# Shaping an antibody against a DUF4369 protein

The target is a DUF4369 domain-containing protein from Bacteroidota, possibly just one domain of it.

Target sequence: MMILSCSENKNYVIEGTFENEKYDGEYVFLLPLDGVMPRIIDSVQVKDRSFVFTGKADSAQMKIIRMRHLLRLDIQELLVVVEPGNIWVRLDTVSAAGGTPQNEKLQAWKEVKMQSDETMNLLKRMSQIDVDQETAGRISEQWEKIQADFKKYSLQFIEENRGTAVGRFVSDMTGGSQ

Starting antibody Fv: VH: DVQLQESGPGLVKPSQSLSLTCSVTGYSSGPLVLWNWIRQFPGNKLEWMGYINIIGKTYYNPSLKNRVSITRDTSKNQFFLKLNSVTAEDTARYYCTRQEDDLMYWGQGTLVTVSA VL: DIVMTQSQKFMSTSVGDRVSITCKASQNINEYLAWYQQKPGQSPKLLIYSASYRNTGVPDRFTGSGSGTDFTLTINNMKSEDLADYFCQQLVSLPLTFGAGTKLELK

Folding the sequences together gives this model.
Amino acid sequence: MMILSCSENKNYVIEGTFENEKYDGEYVFLLPLDGVMPRIIDSVQVKDRSFVFTGKADSAQMKIIRMRHLLRLDIQELLVVVEPGNIWVRLDTVSAAGGTPQNEKLQAWKEVKMQSDETMNLLKRMSQIDVDQETAGRISEQWEKIQADFKKYSLQFIEENRGTAVGRFVSDMTGGSQ
Amino acid sequence: DVQLQESGPGLVKPSQSLSLTCSVTGYSSGPLVLWNWIRQFPGNKLEWMGYINIIGKTYYNPSLKNRVSITRDTSKNQFFLKLNSVTAEDTARYYCTRQEDDLMYWGQGTLVTVSA
Amino acid sequence: DIVMTQSQKFMSTSVGDRVSITCKASQNINEYLAWYQQKPGQSPKLLIYSASYRNTGVPDRFTGSGSGTDFTLTINNMKSEDLADYFCQQLVSLPLTFGAGTKLELK
């Protein structure tokens, strides 16, 4: 009875790749999201443009995959859900993950967030040019619309993902004022 | 190109609360960014006061004996320090910082004097 | 708490000298050690992170070395603009802690 874990797959496999061999020999780290220190959960060396993490996930948890500090200018550190199943990861200037239910949902949310952030960055750059008052007003209105649209999207995401690690993460990320 | 600016009253009376705001511009988020408050006493001693992370969790220096709280307003890109029951020993220059791992970006600091 | 000790509070030096500032941790902090430079009226500026890596814009005359408990910041060919206070900080354990600082002065 107490060995029922053999009838449930709790194992995860994270299969990571790079586009080229530039990073072969470097280390990739698996880190907790909720920690005071970068306490390394696991580390692995890149070989043949790839790396693998394996382990058990008793529950789905948000984690970080990253490299040493100087490489983070070239290789974006990555939010990932550690959950049972086969998780693919691509590390690049824009990193991505998928292959399991919550990673697919998280990736979709991250892509909407990235598009929202890029649009807001463009509006910020436009507002830093000497613009007339009418143009400044239109930039401000667009800025507010983008923020409101992303907030609405995130609230819908949270509702659809209630009780999951990704739903809680997005709720904390977007709704926390404390 | 992150910039941090501290603001708040420069003079606080003993037994009252010190409240400071850190305003962040040029902010780019990473999942492991920490927002710290650090103070520097006359004589240059530096003391870490605490931080708040991207999901709103806080950690404080036990030396402050639960007098400190750090909060945030993500819509305004601001985070806040409150220090209760201040004494003259709390006179210091207060800094807010953005920390990513062992890389730290400092604000300019604001001087707070605790005096009757 | 991890105590960070900078045993020399003041160091007298001359332009052109090689200067070594030490920092000792009360327990192993691996390479999670930063060095800061602070000039009067300014905030601390990060020089070295992860014990040995220079921050962007830091001249190569600044080098960091060490791991575990014993760390050194070395300034080769000291220049007058290098006269400042220097602090170490550990970033492995809460509370985060700093050394008391070392002030470089002209002889």
């Amino acid at each position: 009875m107490m060995i029922l874990s053999c009838s449930e797959n709790k194992n995860y496999v994270i299969e990571g790749t790079f586009e080229n061999e530039k990073y072969d020999g470097e280390y990739v780290f698996l880190l907790p999201l909720d920690g005071v220190m970068p306490r390394i959960i696991d580390s692995v060396q890149v070989k043949d443009r790839s790396f693998v993490f394996t382990g058990k996930a008793d529950s789905a948890q948000m984690k970080i995959i990253r490299m040493r500090h100087l490489l983070r200018l070239d290789i974006q550190e990555l939010l990932v859900v550690v959950e049972p199943g086969n998780i693919w990861v691509r590390l690049d200037t824009v990193s991505a993950a998928g292959g399991t239910p919550q990673n697919e949902k998280l990736q979709a949310w991250k892509e909407v967030k990235m598009q929202s952030d890029e649009t807001m960055n463009l509006l910020k750059r436009m507002s830093q040019i000497d613009v007339d008052q009418e143009t400044a007003g239109r930039i401000s209105e667009q800025w507010e619309k983008i923020q409101a649209d992303f907030k609405k999207y995130s609230l819908q995401f949270i509702e659809e993902n209630r009780g999951t690690a990704v739903g809680r993460f997005v709720s904390d990320m977007t709704g926390g004022s404390q | 190109d992150v910039q941090l600016q501290e603001s708040g009253p420069g003079l606080v009376k003993p037994s009252q609360s010190l409240s400071l705001t850190c305003s962040v511009t040029g902010y780019s988020s990473g999942p492991l960014v920490l927002w710290n408050w650090i103070r520097q006493f006359p004589g240059n001693k530096l003391e870490w006061m605490g931080y708040i992370n991207i999901i709103g969790k806080t950690y404080y220096n036990p030396s402050l004996k639960n007098r400190v709280s750090i909060t945030r307003d993500t819509s305004k890109n601001q985070f806040f320090l409150k220090l209760n029951s201040v004494t003259a020993e709390d006179t210091a220059r207060y800094y807010c910082t953005r920390q990513e791992d062992d890389l730290m970006y400092w604000g300019q600091g604001t001087l707070v004097t605790v005096s009757a | 708490d991890i105590v960070m000790t900078q045993s020399q509070k003041f160091m007298s030096t001359s332009v052109g000298d090689r200067v070594s500032i030490t920092c000792k941790a009360s327990q192993n902090i691996n390479e999670y050690l930063a060095w800061y430079q602070q000039k009067p009226g300014q905030s601390p500026k990060l020089l070295i992170y992860s014990a040995s890596y220079r921050n962007t814009g830091v001249p190569d005359r600044f080098t960091g070395s060490g791991s575990g408990t014993d760390f050194t910041l070395t300034i080769n060919n000291m220049k007058s603009e290098d006269l400042a206070d220097y602090f170490c900080q550990q970033l492995v354990s809460l509370p985060l802690t700093f050394g008391a600082g070392t002030k470089l002065e002209l002889k």

The site includes a loop from P32 to P38, hydrophobic strand residues I64 and L79, a polar cluster of R66, H69, R72 and E77, and a helix bearing F169, D172 and M173. Target residues have no prefix, while H: and L: mark the antibody's heavy and light chains, each numbered sequentially.

All structures and changes in binding here come from computation, not experiment. Each mutant is compared with the reference, the best design so far.

## The heavy-chain loops

What is the verdict on H:E100Y? Beneficial, by prediction. In CDR-H3, the glutamate sits near the like-charged E77. Tyrosine instead hydrogen-bonds to E77 and packs against it and R72, probably turning a repulsion into a favorable fit. H:D102 also gains a hydrogen bond to H69. This mutant becomes the reference.

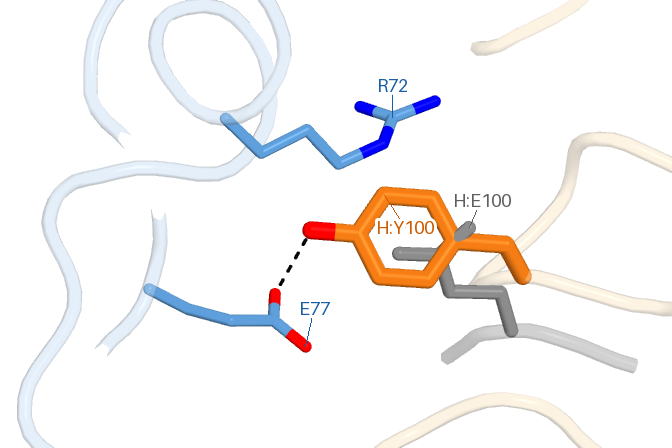
H:E100Y, with the old side chain in gray, the new one in orange, and target residues R72 and E77 in blue. Throughout, dashed lines are the polar contacts of just the one model drawn; the text follows the consensus of the predictions, so the two can differ.

Is predicted binding up, down or flat after H:N53R? Down, so the swap is dropped. The CDR-H2 asparagine only grazes D34, whereas arginine rests against it and hydrogen-bonds to the backbone of L33 and G35. Other contacts shift, with H:Y27 losing D117 and H:P31 losing E77, which suggests that the long side chain disturbs the wider fit.

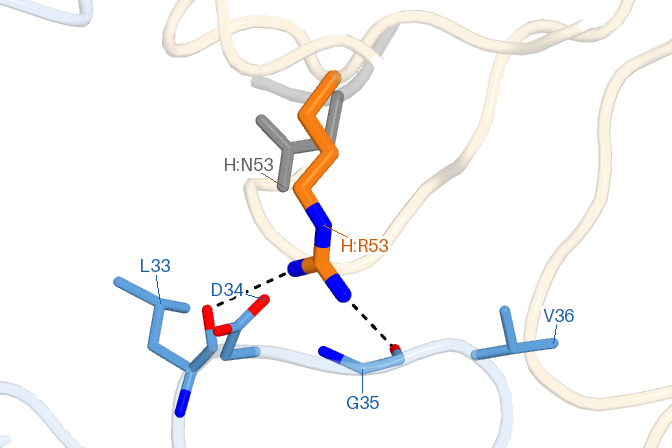
H:N53R beside target residues L33, D34, G35 and V36.

Are H:G26L and H:P31I together likely to reinforce the interaction? Yes, it is predicted to strengthen, and both CDR-H1 swaps enter the reference. Leucine reaches K124, where glycine has no lasting contact. Isoleucine keeps proline's packing against I64, E77 and L79 and adds a backbone hydrogen bond to E77, plausibly because it has the amide hydrogen that proline lacks. This mutant cannot separate their contributions.

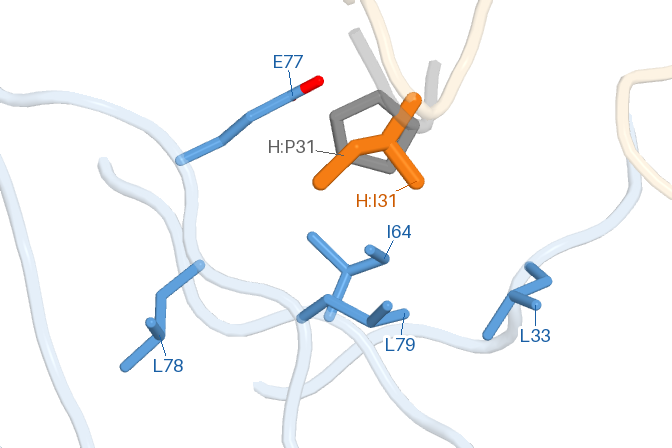
H:P31I among target residues L33, I64, E77 and L79.

How does H:I31L fare? It is computed to be neutral, and isoleucine stays. Leucine meets the same I64, E77 and L79 and preserves the backbone bond, although H:D101 loses a hydrogen bond to H69. This patch seems to accept either branched hydrophobic shape.

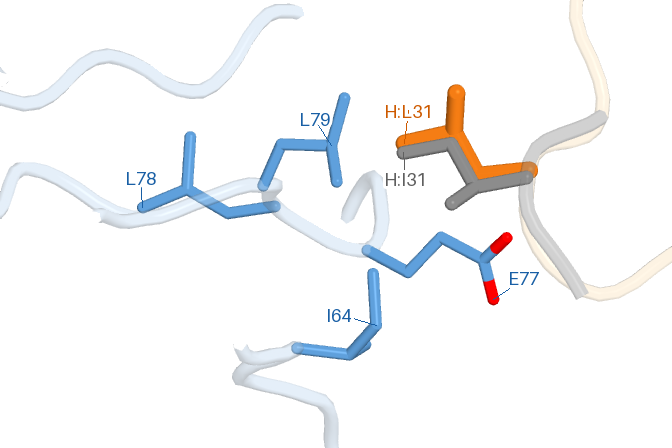
H:I31L with target residues I64, E77, L78 and L79.

Does modelled binding rise, fall or hold with H:L26I? It holds, leaving the reference unchanged. Isoleucine gives up leucine's contact with K124, while H:Y27 gains W143 and H:I54 gains F169. Either these compensate or the K124 contact is worth little.

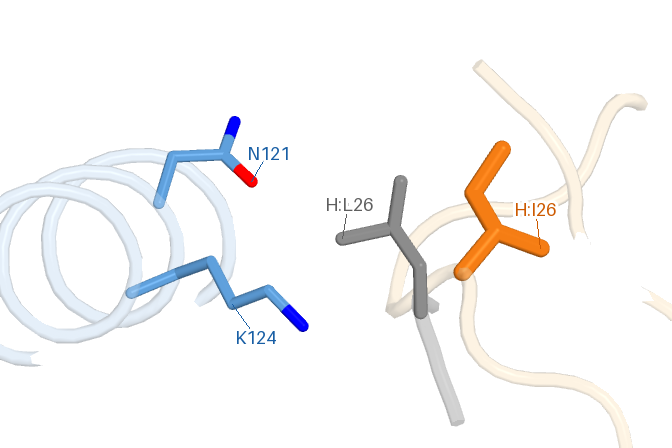
H:L26I near target residues N121 and K124.

Should H:I54V with L:L91F strengthen the interaction? No, it is expected to stay as it is, and neither is kept. In CDR-H2, the smaller valine still reaches M173. In CDR-L3, leucine brushes V36 and M37 and phenylalanine only brushes M37, so the ring apparently finds no useful new surface.

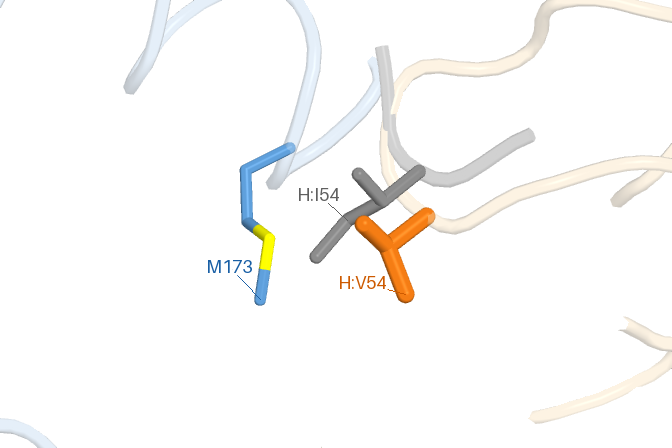
H:I54V next to target residue M173.

What is the prediction for H:L32G? Detrimental, so leucine stays. Glycine retains the backbone hydrogen bond to E77 but loses the packing against L33, P38 and I64. Uncovering that hydrophobic surface probably explains the decline, and glycine may also loosen CDR-H1.

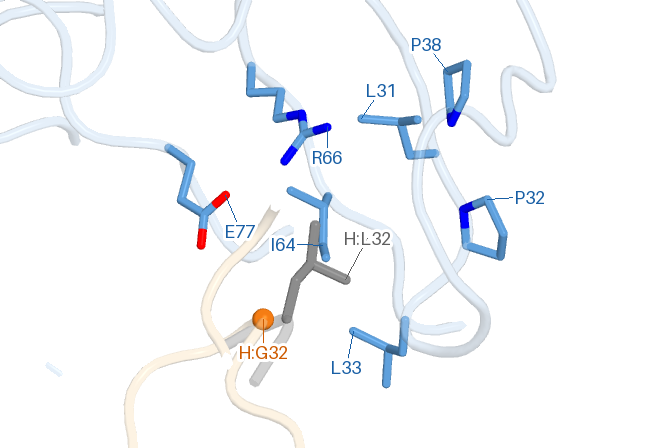
H:L32G amid target residues including L33, P38, I64 and E77.

## CDR-H2 and the surrounding rim

Up, down or flat: where does computed binding go with H:I55N and H:L103Q? Down, and both are set aside. Asparagine keeps isoleucine's contact with D172 but loses F169. In CDR-H3, glutamine trades a faint touch on R72 for packing and a hydrogen bond with H69. Losing hydrophobic contact with F169 is a plausible cause, though either swap could be responsible.

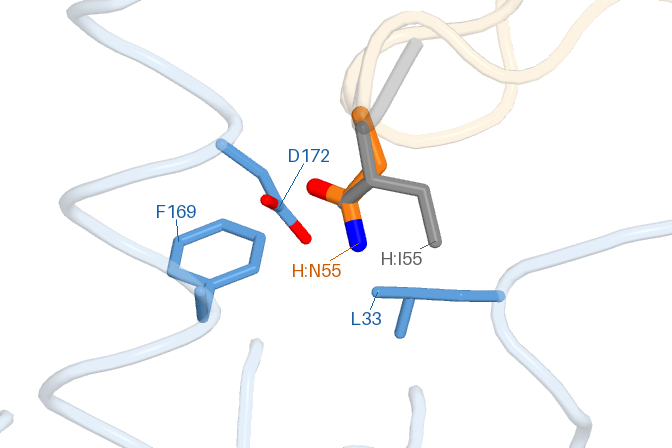
H:I55N with target residues L33, F169 and D172.

Is H:N53K likely to reinforce the interaction? No, it is predicted to undermine it, so asparagine remains. In this reference, asparagine hydrogen-bonds to D34. Lysine bonds to the L33 backbone instead, while H:I31 loses L79, H:I55 loses D172 and H:T74 loses its bond to T174. Like arginine, a long cation seems to fit poorly here despite the nearby acid.

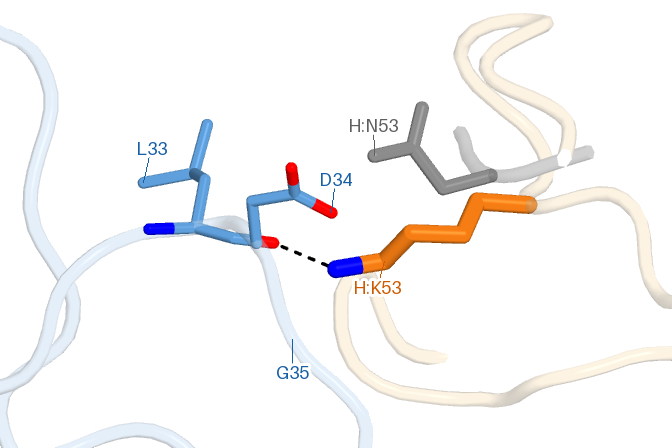
H:N53K beside target residues L33, D34 and G35.

And the verdict on H:I55H? Strongly detrimental in the prediction, and it is discarded. Histidine still lies against F169 and D172 and even adds L33, so the contacts do not explain the large drop. A flat, polar ring may be a poor substitute for an aliphatic side chain in this spot.

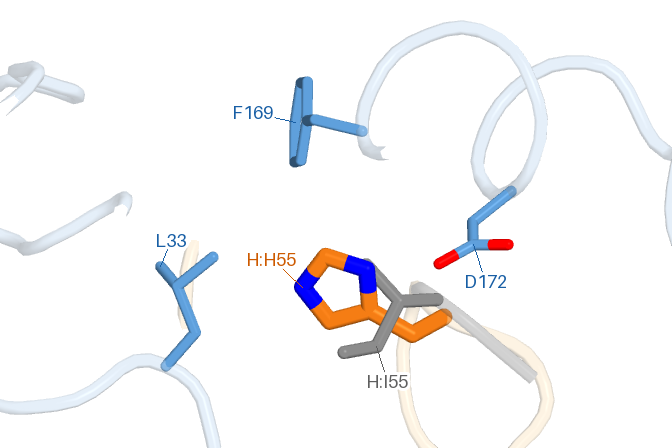
H:I55H among target residues L33, F169 and D172.

Which way does expected binding move with H:L26G and L:L91I? It stays flat, and the reference stands. Glycine reduces the K124 contact to a graze, while isoleucine skims V36 and M37 just as leucine does. This hints that H:P31I matters more than H:G26L in their shared gain, although the light-chain swap clouds the comparison.

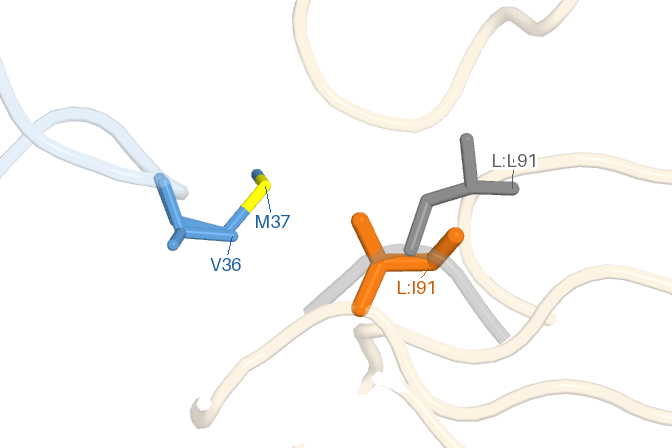
L:L91I near target residues V36 and M37.

Would H:Y59W tighten the interaction? No, it is predicted to change little and is not adopted. The CDR-H2 tyrosine packs against D34 and hydrogen-bonds to it, whereas tryptophan, lacking the hydroxyl, leans on V36. Contacts around H69 and L33 also rearrange, and the gains and losses appear to cancel.

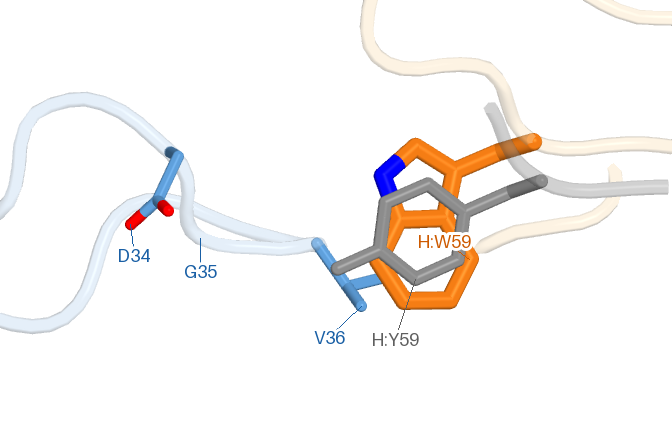
H:Y59W with target residues D34, G35 and V36.

How do H:L26Y and H:K57H fare together? They are neutral as modelled, and neither carries forward. Tyrosine leaves K124 and only glances off N121 and R125. Histidine replaces lysine's salt bridge and packing at D34 with a hydrogen bond, suggesting that a full positive charge is not essential there.

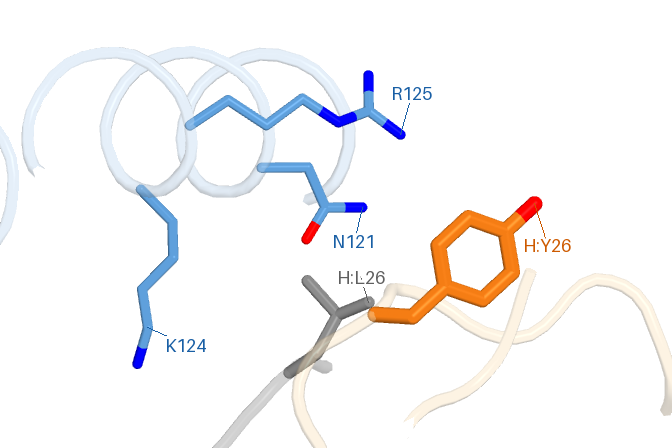
H:L26Y beside target residues N121, K124 and R125.

## CDR-H1 and the light chain

Is computed binding up, down or flat after H:S29N? Flat, so serine stays. Serine has no persistent target contact, and asparagine scarcely reaches Q76. Although H:Y27 gains packing against W143, the swapped position itself seems peripheral.

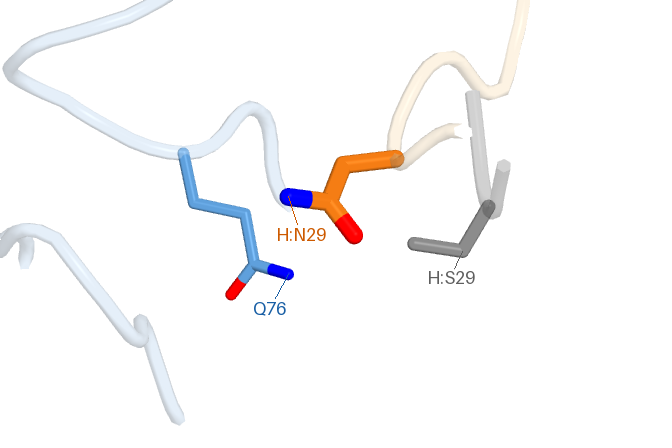
H:S29N near target residue Q76, with the old binder superimposed on the new pose.

Is L:L91S likely to reinforce the interaction? No, predicted binding is about the same, and the reference is retained. Serine just brushes M37, and H:L34 loses its packing against V36. Aromatic, aliphatic and small polar residues all seem tolerated here, probably because none engages the target closely.

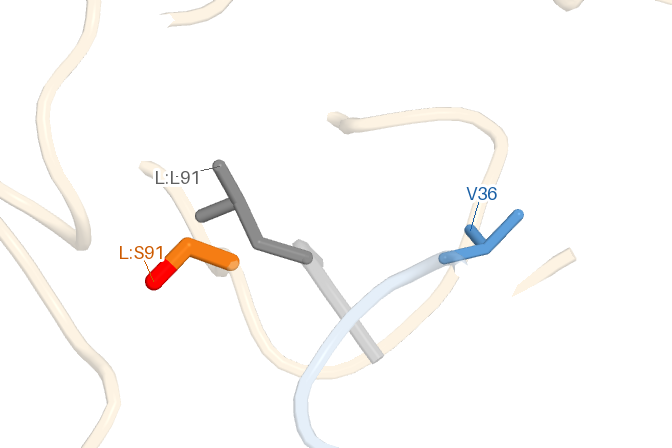
L:L91S next to target residue V36.

What is the verdict on H:G30L? Beneficial as computed, making this mutant the reference. Glycine hardly touches E77, while leucine packs against R72, whose long side chain offers some nonpolar surface. H:L26 and H:Y27 also gain contacts with N121, and H:Y100 with H69, so the benefit may reflect better seating of the loops as well.

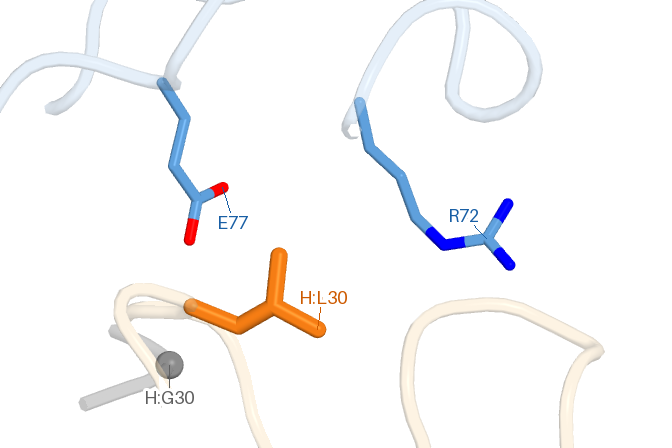
H:G30L with target residues R72 and E77.

Does predicted binding rise, fall or hold with L:Y49N? It holds, and tyrosine is kept. This framework position exchanges packing against H69 and L70 for a hydrogen bond to H69, and H:L30 loses its contact with R72. The new polar bond may offset the lost packing.

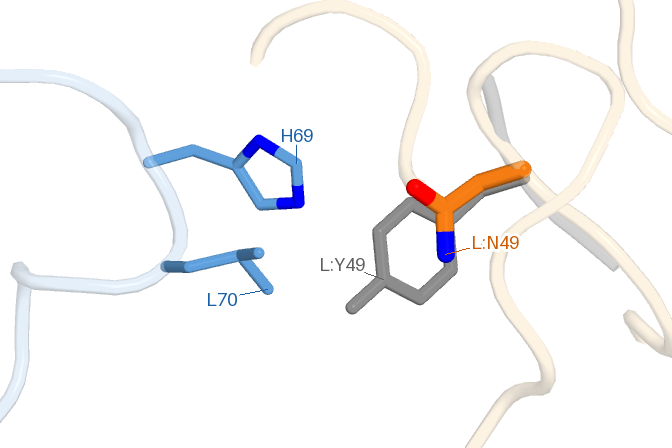
L:Y49N beside target residues H69 and L70.

## The whole interface

The best design combines H:G26L, H:G30L, H:P31I and H:E100Y. It is predicted to bind far better than the starting antibody, with a confidently modelled interface.

Its sequence: VH: DVQLQESGPGLVKPSQSLSLTCSVTLYSSLILVLWNWIRQFPGNKLEWMGYINIIGKTYYNPSLKNRVSITRDTSKNQFFLKLNSVTAEDTARYYCTRQYDDLMYWGQGTLVTVSA VL: DIVMTQSQKFMSTSVGDRVSITCKASQNINEYLAWYQQKPGQSPKLLIYSASYRNTGVPDRFTGSGSGTDFTLTINNMKSEDLADYFCQQLVSLPLTFGAGTKLELK

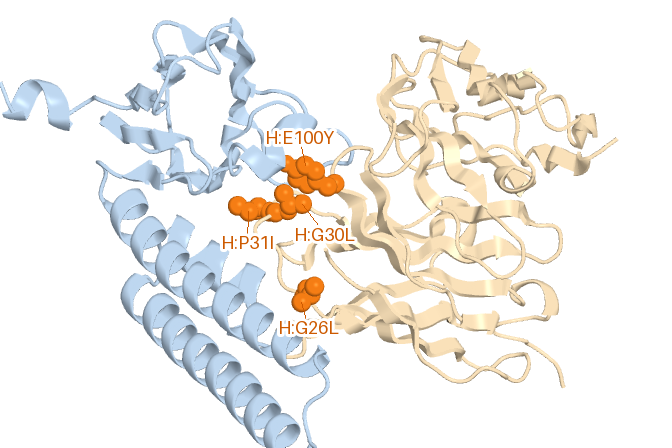
The final complex, with the target in pale blue, the binder in pale orange and side chains that differ from the start as orange spheres.

What does this target want from a binder? The predictions favor an interface led by the heavy chain. In CDR-H1, that means leucine at H:30 beside R72, isoleucine or leucine at H:31 against I64 and L79, and leucine at H:32 over L33 and I64, with backbone hydrogen bonds to E77. In CDR-H3, they favor tyrosine at H:100 facing E77, next to the salt bridge from H:D101 to R66. In CDR-H2, they favor a compact, neutral asparagine at H:53 by D34 and an aliphatic isoleucine at H:55 against F169.

Positions H:26, H:29, H:54, H:57, H:59, L:49 and L:91 appear more forgiving of the swaps tried. The predictions argue against an acid at H:100, a long cation at H:53, glycine at H:32 and a polar residue, especially histidine, at H:55.